Substitutions in a minibinder designed against a sea anemone phospholipase A2

Target, phospholipase A2 A2-actitoxin-Cgg2a from Actiniaria: GVWQFAYMIAKYTGRNPLDYWGYGCWCGLGGKGNPVDAVDRCCYVHDVCYNSITQGPRPTCSRIAPYHKNYYFTGKKCSTGWLTSKCGRAICACDIAAVKCFRRNHFNKKYRLYKKNIC

Starting design, a 71-residue minibinder: GALSKDDPDFKAALLLSIQKNAGKKAPKMIRKAKKLLKRLENADEDTFREKMKEFLEENEEDLGGAAAFAI

Here is the predicted structure of the unmutated complex.
């Protein structure tokens, strides 16, 4: 869910996770156009990841599960075992990939709360 | 991404995430979130994002987010 994702962002980047909500054309709500930089491409790939587990003939997750479904994260990897669900593990995998992508790329403050009409 | 402000599932996703994560404050925060969404129902996307971010920042502690977001 979004709380776990925000925790992972803070943990991996040391940055306030809300700085990513509304960054560029793809981070946060919605998305269109070309990503403005590498961080925005991380968000594009993350959106594609969520679509891959929520759409298709046999989706792993319900459409809103990525935003509210809780999973367990040990600080370095997604937890597995009998207390975890396939959907929760799939969401966690999308989120880990995104925060590693954020960590290795430069955050451009000029793209915070970027106006979507430019996208 | 996957959900826009105009998606009918957005409200459900937001309220369920608050229900699951705000603990004892969940009823209060759900009421505040519903009021915010009603005030913003006709807002453009840029205004919606700005006001939603303000809401999350102003209510970070009650959302359980200060500790969860910071940890």
């Amino acid at each position: 869910g979004v709380w776990q994702f925000a925790y992972m962002i803070a943990k991996y980047t040391g940055r306030n996770p809300l700085d990513y909500w509304g960054y560029g054309c793809w981070c946060g709500l919605g998305g269109k156009g070309n990503p403005v930089d590498a961080v925005d491409r991380c968000c594009y790939v993350h959106d594609v990841c969520y679509n891959s587990i929520t759409q298709g003939p046999r989706p792993t997750c319900s459409r809103i599960a990525p935003y509210h479904k809780n999973y367990y994260f040990t600080g370095k990897k997604c937890s597995t075992g009998w207390l975890t669900s396939k959907c929760g593990r799939a969401i966690c995998a999308c989120d880990i990939a995104a925060v590693k992508c954020f960590r290795r790329n430069h955050f451009n403050k000029k793209y915070r709360l970027y106006k979507k009409n430019i996208c | 991404g996957a959900l826009s402000k105009d998606d009918p599932d957005f409200k459900a996703a937001l309220l369920l995430s608050i229900q699951k994560n705000a603990g004892k404050k969940a009823p209060k925060m759900i009421r505040k979130a519903k009021k915010l969404l009603k005030r913003l129902e006709n807002a453009d996307e840029d205004t919606f994002r700005e006001k939603m971010k303000e809401f999350l920042e102003e209510n970070e502690e009650d959302l359980g987010g200060a500790a969860a977001f910071a940890i």

The site on the target combined helical residues, including Trp3, Leu18, Asp47, Tyr67 and His68, with loops bearing Trp21, Gly28 to Gly30, Arg63, Ile64 and Leu113 to Lys115. The binder met it with its N-terminal loop, helices 1 and 3, and its C-terminal tail. All structures and effects described here are model predictions, and none was checked by experiment.

Each design was made from the current lead, initially the starting design, and compared with it. Substitutions always refer to the binder and were carried forward only where stated.

1. F48E caused a large predicted loss. In binder helix 3, Phe48 had packed against target Leu29, whereas the variant could not be placed reliably on the target. A carboxylate is a poor partner for leucine, so the substitution probably removed an important hydrophobic contact.

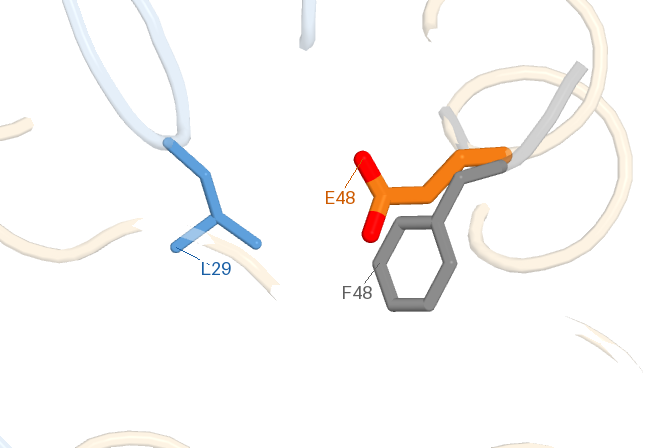
F48E beside target Leu29, with the old side chain in gray, the new one in orange and target residues in blue. The close-ups each come from a single predicted structure, whose polar contacts are dashed; a bond that most other predictions lack is treated as absent in the text.

2. S17N/K20Y/F69W ranked far worse, and its binding mode was uncertain. In binder helix 1, Ser17 had rested on target Trp3 and His68, and Lys20 had hydrogen-bonded to that histidine. Binder Phe69, in the tail, had contacted target Ala6 and Pro17. Bulkier residues may have crowded these contacts, but no single substitution could be blamed.

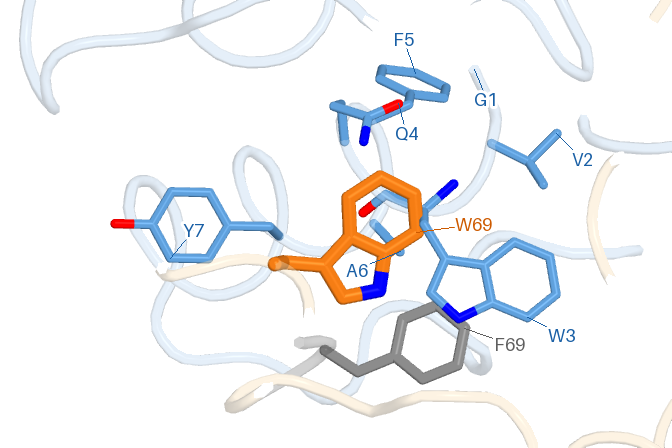
F69W, overlaid on the earlier design's pose, near target residues Gly1 to Tyr7.

3. K20N left predicted affinity essentially unchanged. Binder Asn20 lost the lysine's packing on target His68 but hydrogen-bonded to both its side chain and its backbone. A neutral amide apparently served as well as a positive charge here.

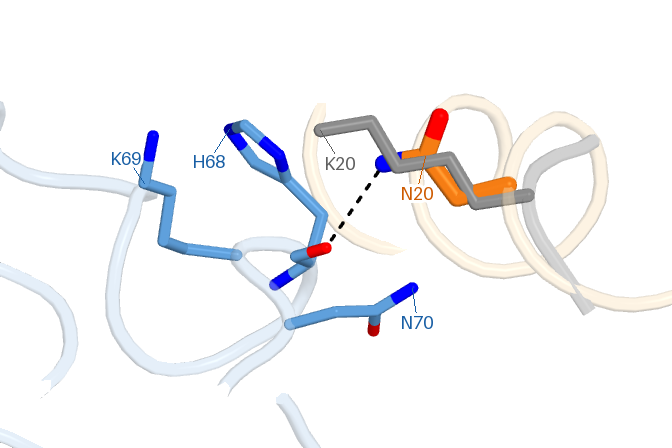
K20N with target His68, Lys69 and Asn70.

4. L63Y ranked level with the current lead. Binder Leu63, in helix 3, had packed on target Trp3 and bonded to it through the backbone; tyrosine made no lasting contact. Binder Ser17 and Glu57 also stopped packing on target Trp3 and Leu18, respectively. These contacts therefore seemed dispensable.

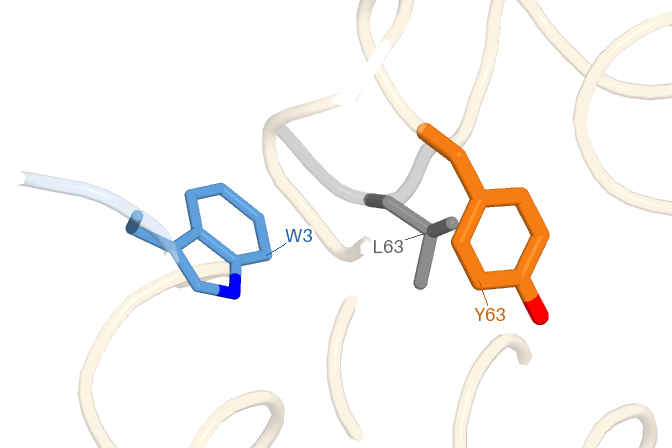
L63Y near target Trp3.

5. D9Q/L16Y/G65E underperformed badly in silico and yielded no dependable complex. In binder helix 1, Asp9 had formed a salt bridge with target Arg63 and packed on target Ile64, while Leu16 lay against target His68. Binder Gly65, in a loop, had only grazed target Trp3. Neutralizing the aspartate was a plausible cause, although it was not tested alone.

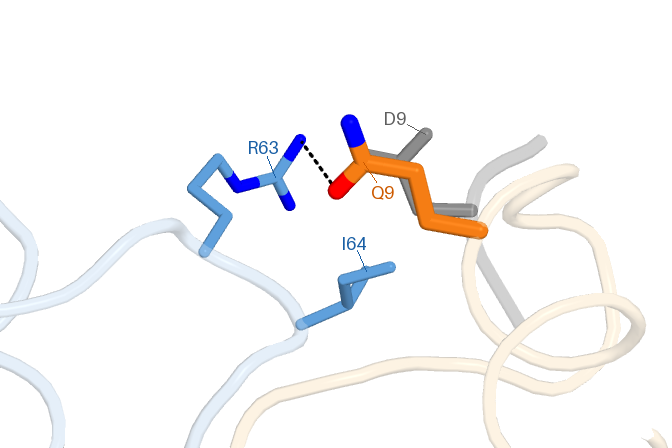
D9Q with target Arg63 and Ile64.

6. D9F/R49L/A70P was predicted to weaken binding greatly, leaving the pose unresolved. The binder again lacked the acid that had paired with target Arg63. It also lacked Arg49 of helix 3, which had hydrogen-bonded to the backbones of target Gly22 and Tyr114 and packed on target Leu113 and Lys116. Binder Ala70 had made no stable contact. The individual contributions could not be separated.

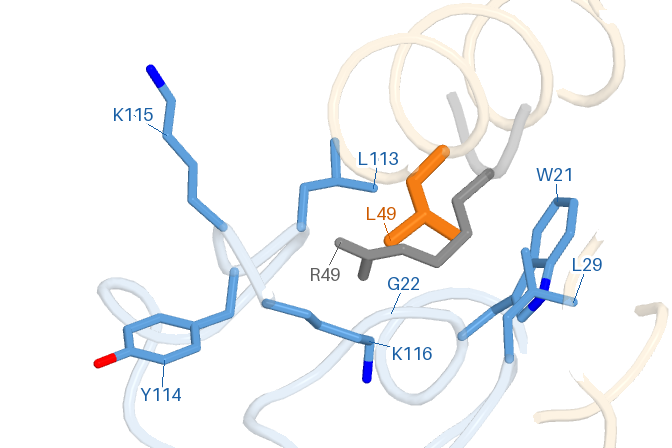
R49L among target Trp21, Gly22, Leu29 and Leu113 to Lys116.

7. With G1N/E57L/F69S, predicted affinity fell and the pose became uncertain. The backbone of binder Gly1 had hydrogen-bonded to target Gly28, Gly30 and Asp47, a close fit that might not admit a side chain. Binder Glu57 had packed on target Leu18, and serine at 69 removed the ring that had met target Ala6 and Pro17. Any of these changes could have contributed.

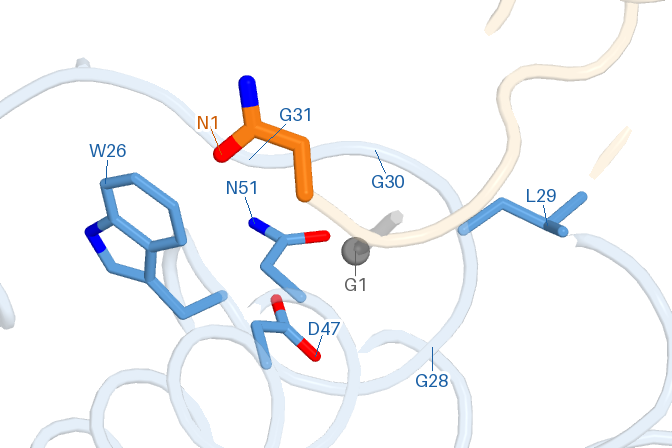
G1N, overlaid on the earlier design's pose, near target Trp26, Gly28 to Gly31, Asp47 and Asn51.

8. L63F brought neither a predicted gain nor a loss. Binder Phe63 still packed on target Trp3 but lost the backbone hydrogen bond, while binder Ser17 exchanged its packing on that tryptophan for such a bond. As with tyrosine, a ring at 63 offered no evident advantage.

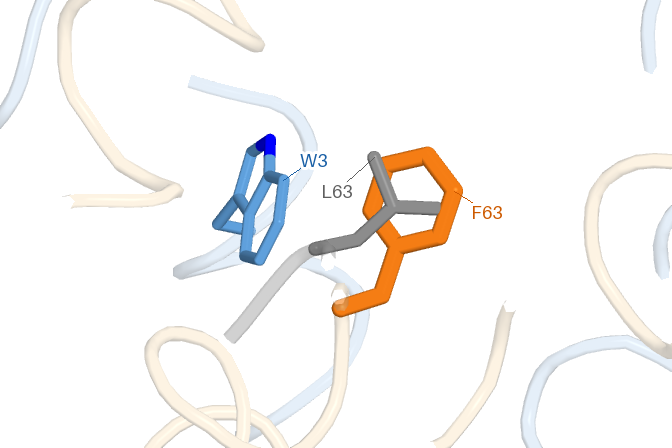
L63F beside target Trp3.

9. R49N produced a large predicted gain and became the current lead. The arginine's contacts with target Gly22, Leu113, Tyr114 and Lys116 gave way to a hydrogen bond from the backbone of binder Asn49 to target Trp21. Binder Leu3 also gained packing on target Arg63. Removing a long, positive side chain near target Lys115 and Lys116 may have eased repulsion or crowding. Leucine had removed it too in design 6, but the accompanying substitutions could have masked any benefit.

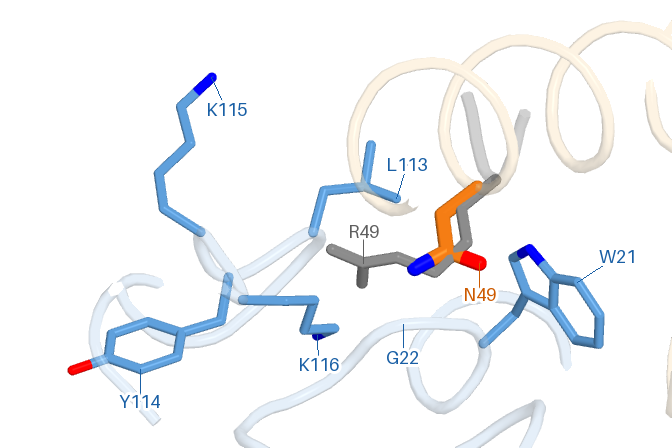
R49N with target Trp21, Gly22 and Leu113 to Lys116.

10. S17Y ranked worse. In the current lead, binder Ser17 had packed on target Trp3 and hydrogen-bonded to the backbone of target Tyr67. Tyrosine packed on target Val2 and Trp3 but lost that bond. Binder Leu3, Lys20 and Asn21 also lost their packing on target Arg63, His68 and Trp3, respectively, suggesting that the large ring displaced helix 1.

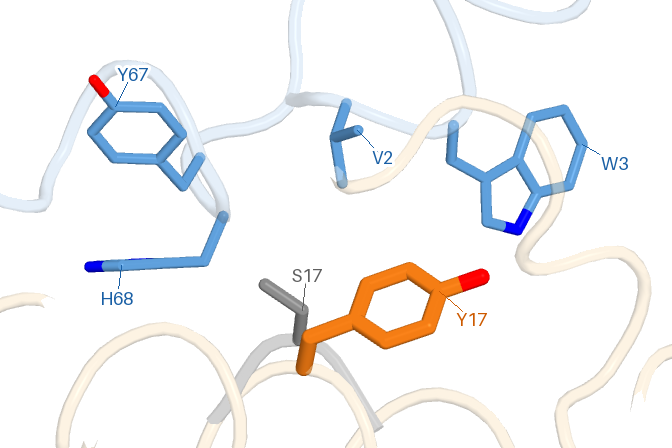
S17Y among target Val2, Trp3, Tyr67 and His68.

11. I71V had no clear effect on predicted binding. The binder's terminal isoleucine had packed on target Trp21, and the shorter valine found no consistent partner. That contact evidently contributed little.

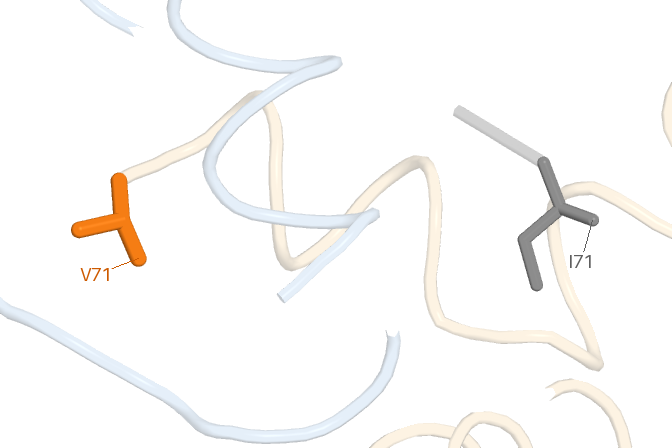
I71V, with the old binder overlaid on the new pose and no target residue near enough to show.

12. K20N/L36F/I71V performed much like the current lead in silico. Binder Asn20 preserved the hydrogen bonds to target His68, Val71 lost the contact with target Trp21, and position 36 in helix 2 stayed out of the interface. Binder Ser17 gained packing on target His68 and binder Asn21 bonded to target Asn70, without a net benefit.

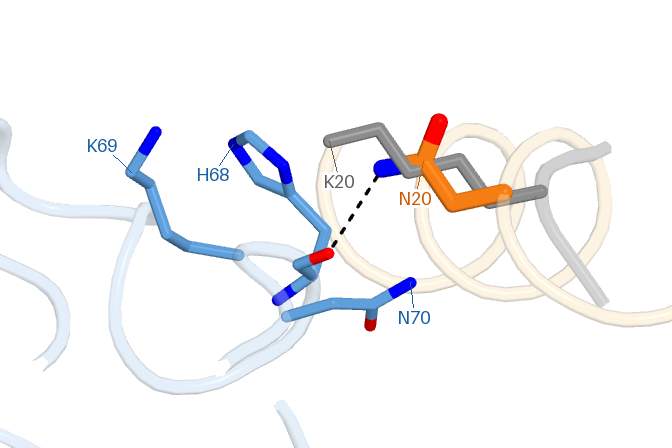
K20N alongside target His68, Lys69 and Asn70.

13. For K20N/A70P/I71V, predicted affinity held steady. Binder Asn20 again bonded to target His68, but the tail moved. Binder residue 70 shifted from target Phe5 and Ala6 to Val2 and Tyr67, and residue 71 from target Trp21 to Phe5, Cys43 and Phe102. Such different packing at a similar rank suggested that the tail's tip had no strongly preferred position.

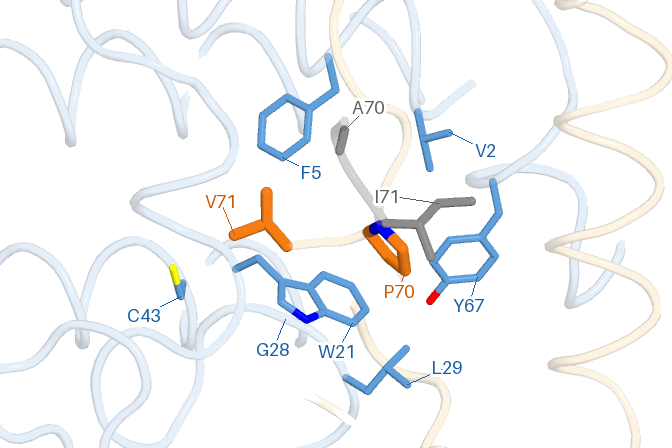
A70P and I71V, with the old binder overlaid on the new pose, near target Val2, Phe5, Trp21, Cys43 and Tyr67.

14. A2F ranked about the same as the current lead. In the binder's N-terminal loop, Phe2 packed against target Tyr50, Asn51, Thr54, Arg63 and Tyr67, and its backbone bonded to target Asp47 instead of Tyr67. Binder Gly1 added a backbone bond to target Trp26. The contacts did not explain why this broader interface brought no predicted gain.

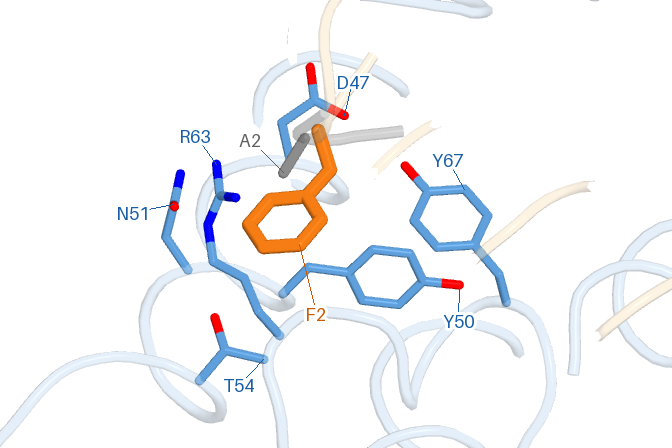
A2F among target Asp47, Tyr50, Asn51, Thr54, Arg63 and Tyr67.

15. K11E was neutral in silico. Neither lysine nor glutamate at this helix 1 position engaged the target, although binder Ser17 gained packing on target His68. The charge reversal was presumably tolerated because it lay outside the interface.

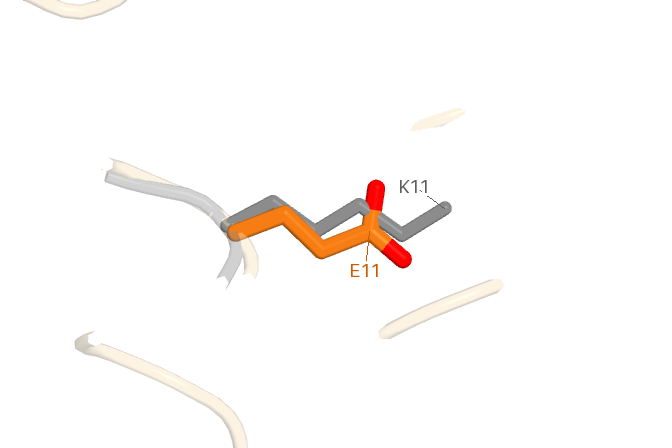
K11E, with no target residue close enough to be drawn.

16. Predicted affinity fell sharply with L3F/F48Q/I71L. Binder Phe3 kept the leucine's backbone bond to target Gly30 and its packing on target Arg63 and Tyr67, but lost the backbone bond to that tyrosine. Binder Gln48 scarcely reached target Leu29, and Leu71 no longer met target Trp21. New hydrogen bonds from binder Ser17 and Asn49 to target Trp3 and Trp21 did not compensate. Design 1 pointed to the loss of Phe48 as a likely cause, although it was not isolated here.

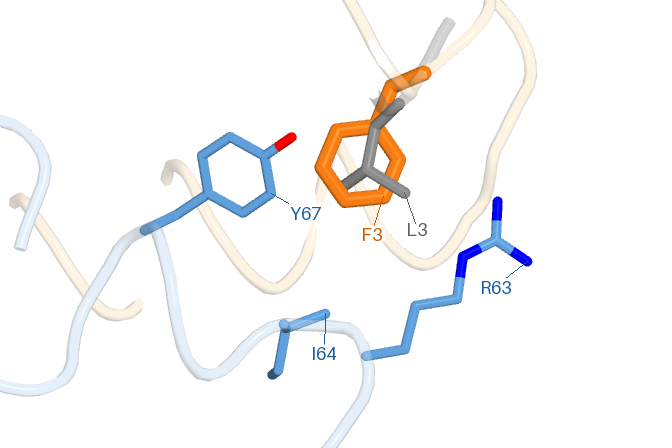
L3F with target Arg63, Ile64 and Tyr67.

17. L14F/A70P/I71V outperformed the current lead in silico and replaced it. Binder position 14, in helix 1, had no stable target contact before or after, and residues 70 and 71 withdrew from target Phe5, Ala6 and Trp21. Binder Ser17 gained side-chain and backbone hydrogen bonds to target Trp3, while binder Leu63 lost its own. Because A70P/I71V had been neutral alongside K20N, Phe14 may have helped indirectly, perhaps through packing within the binder. It was never tested alone, however, and the contacts did not settle the cause.

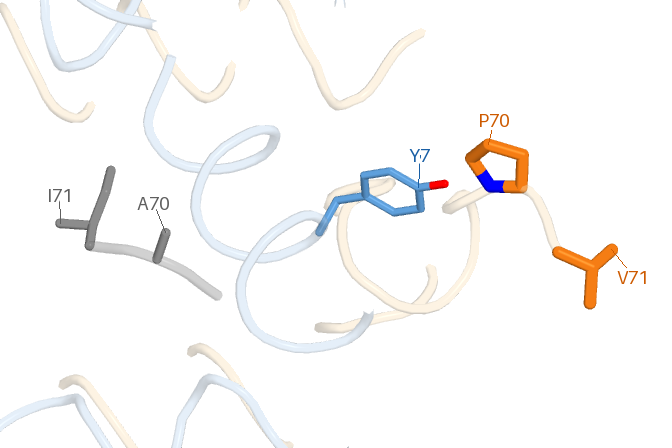
A70P and I71V near target Tyr7, with the old binder overlaid on the new pose.

18. S4V/I18F/K20E gave a large predicted loss. Binder Val4, like serine, only brushed target Leu29 and Gly30. Binder Phe18 packed more closely on target Trp3 than isoleucine had, but binder Ser17 lost its backbone bond to that residue. Binder Glu20 lost both the hydrogen bond and the packing with target His68. Since asparagine at 20 had kept its hydrogen bonding and been tolerated, this loss may have mattered, as may crowding by Phe18.

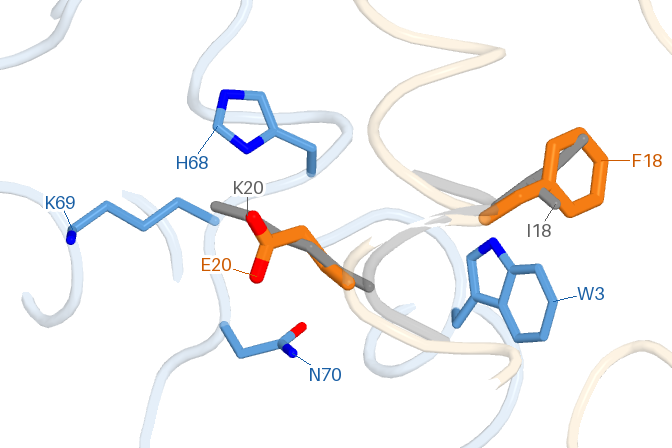
K20E and I18F with target Trp3, His68, Lys69 and Asn70.

The best design overall was design 17, which carried L14F/R49N/A70P/I71V. It ranked far better than the starting design, and its interface was predicted with confidence.

Final sequence: GALSKDDPDFKAAFLLSIQKNAGKKAPKMIRKAKKLLKRLENADEDTFNEKMKEFLEENEEDLGGAAAFPV

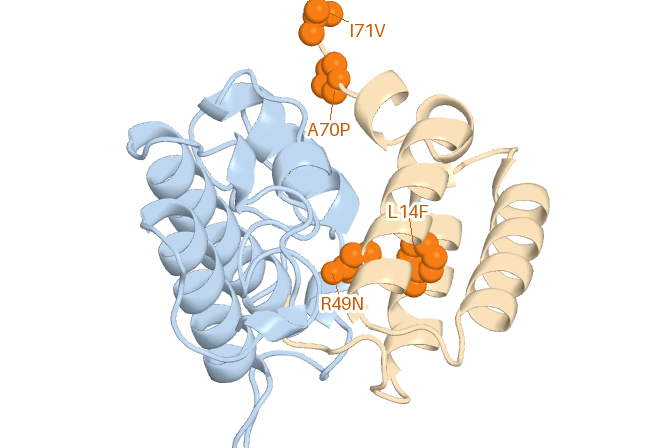
The final complex, with the target in pale blue, the binder in pale orange and side chains that differ from the starting design as orange spheres.

For this target, the predictions most clearly favored three binder features: hydrophobic Phe48 against target Leu29, short and neutral Asn49 beside target Trp21, and small, polar Ser17 between target Trp3 and His68. They argued against glutamate at 48, arginine at 49 and tyrosine at 17.

Less direct evidence, from combined substitutions, favored keeping binder Gly1 and Leu3 with their backbones bonded to the target's Gly28 to Gly30 loop, an acid at 9 facing target Arg63, and Phe69 on the target's N-terminal helix. Binder position 20 accepted lysine or asparagine, both of which hydrogen-bonded to target His68, whereas glutamate appeared best avoided. Phe14, Pro70 and Val71 were favored as a set. Binder positions 2, 11, 36, 63 and 71 tolerated the neutral substitutions described above, and added contacts alone did not reliably raise predicted affinity.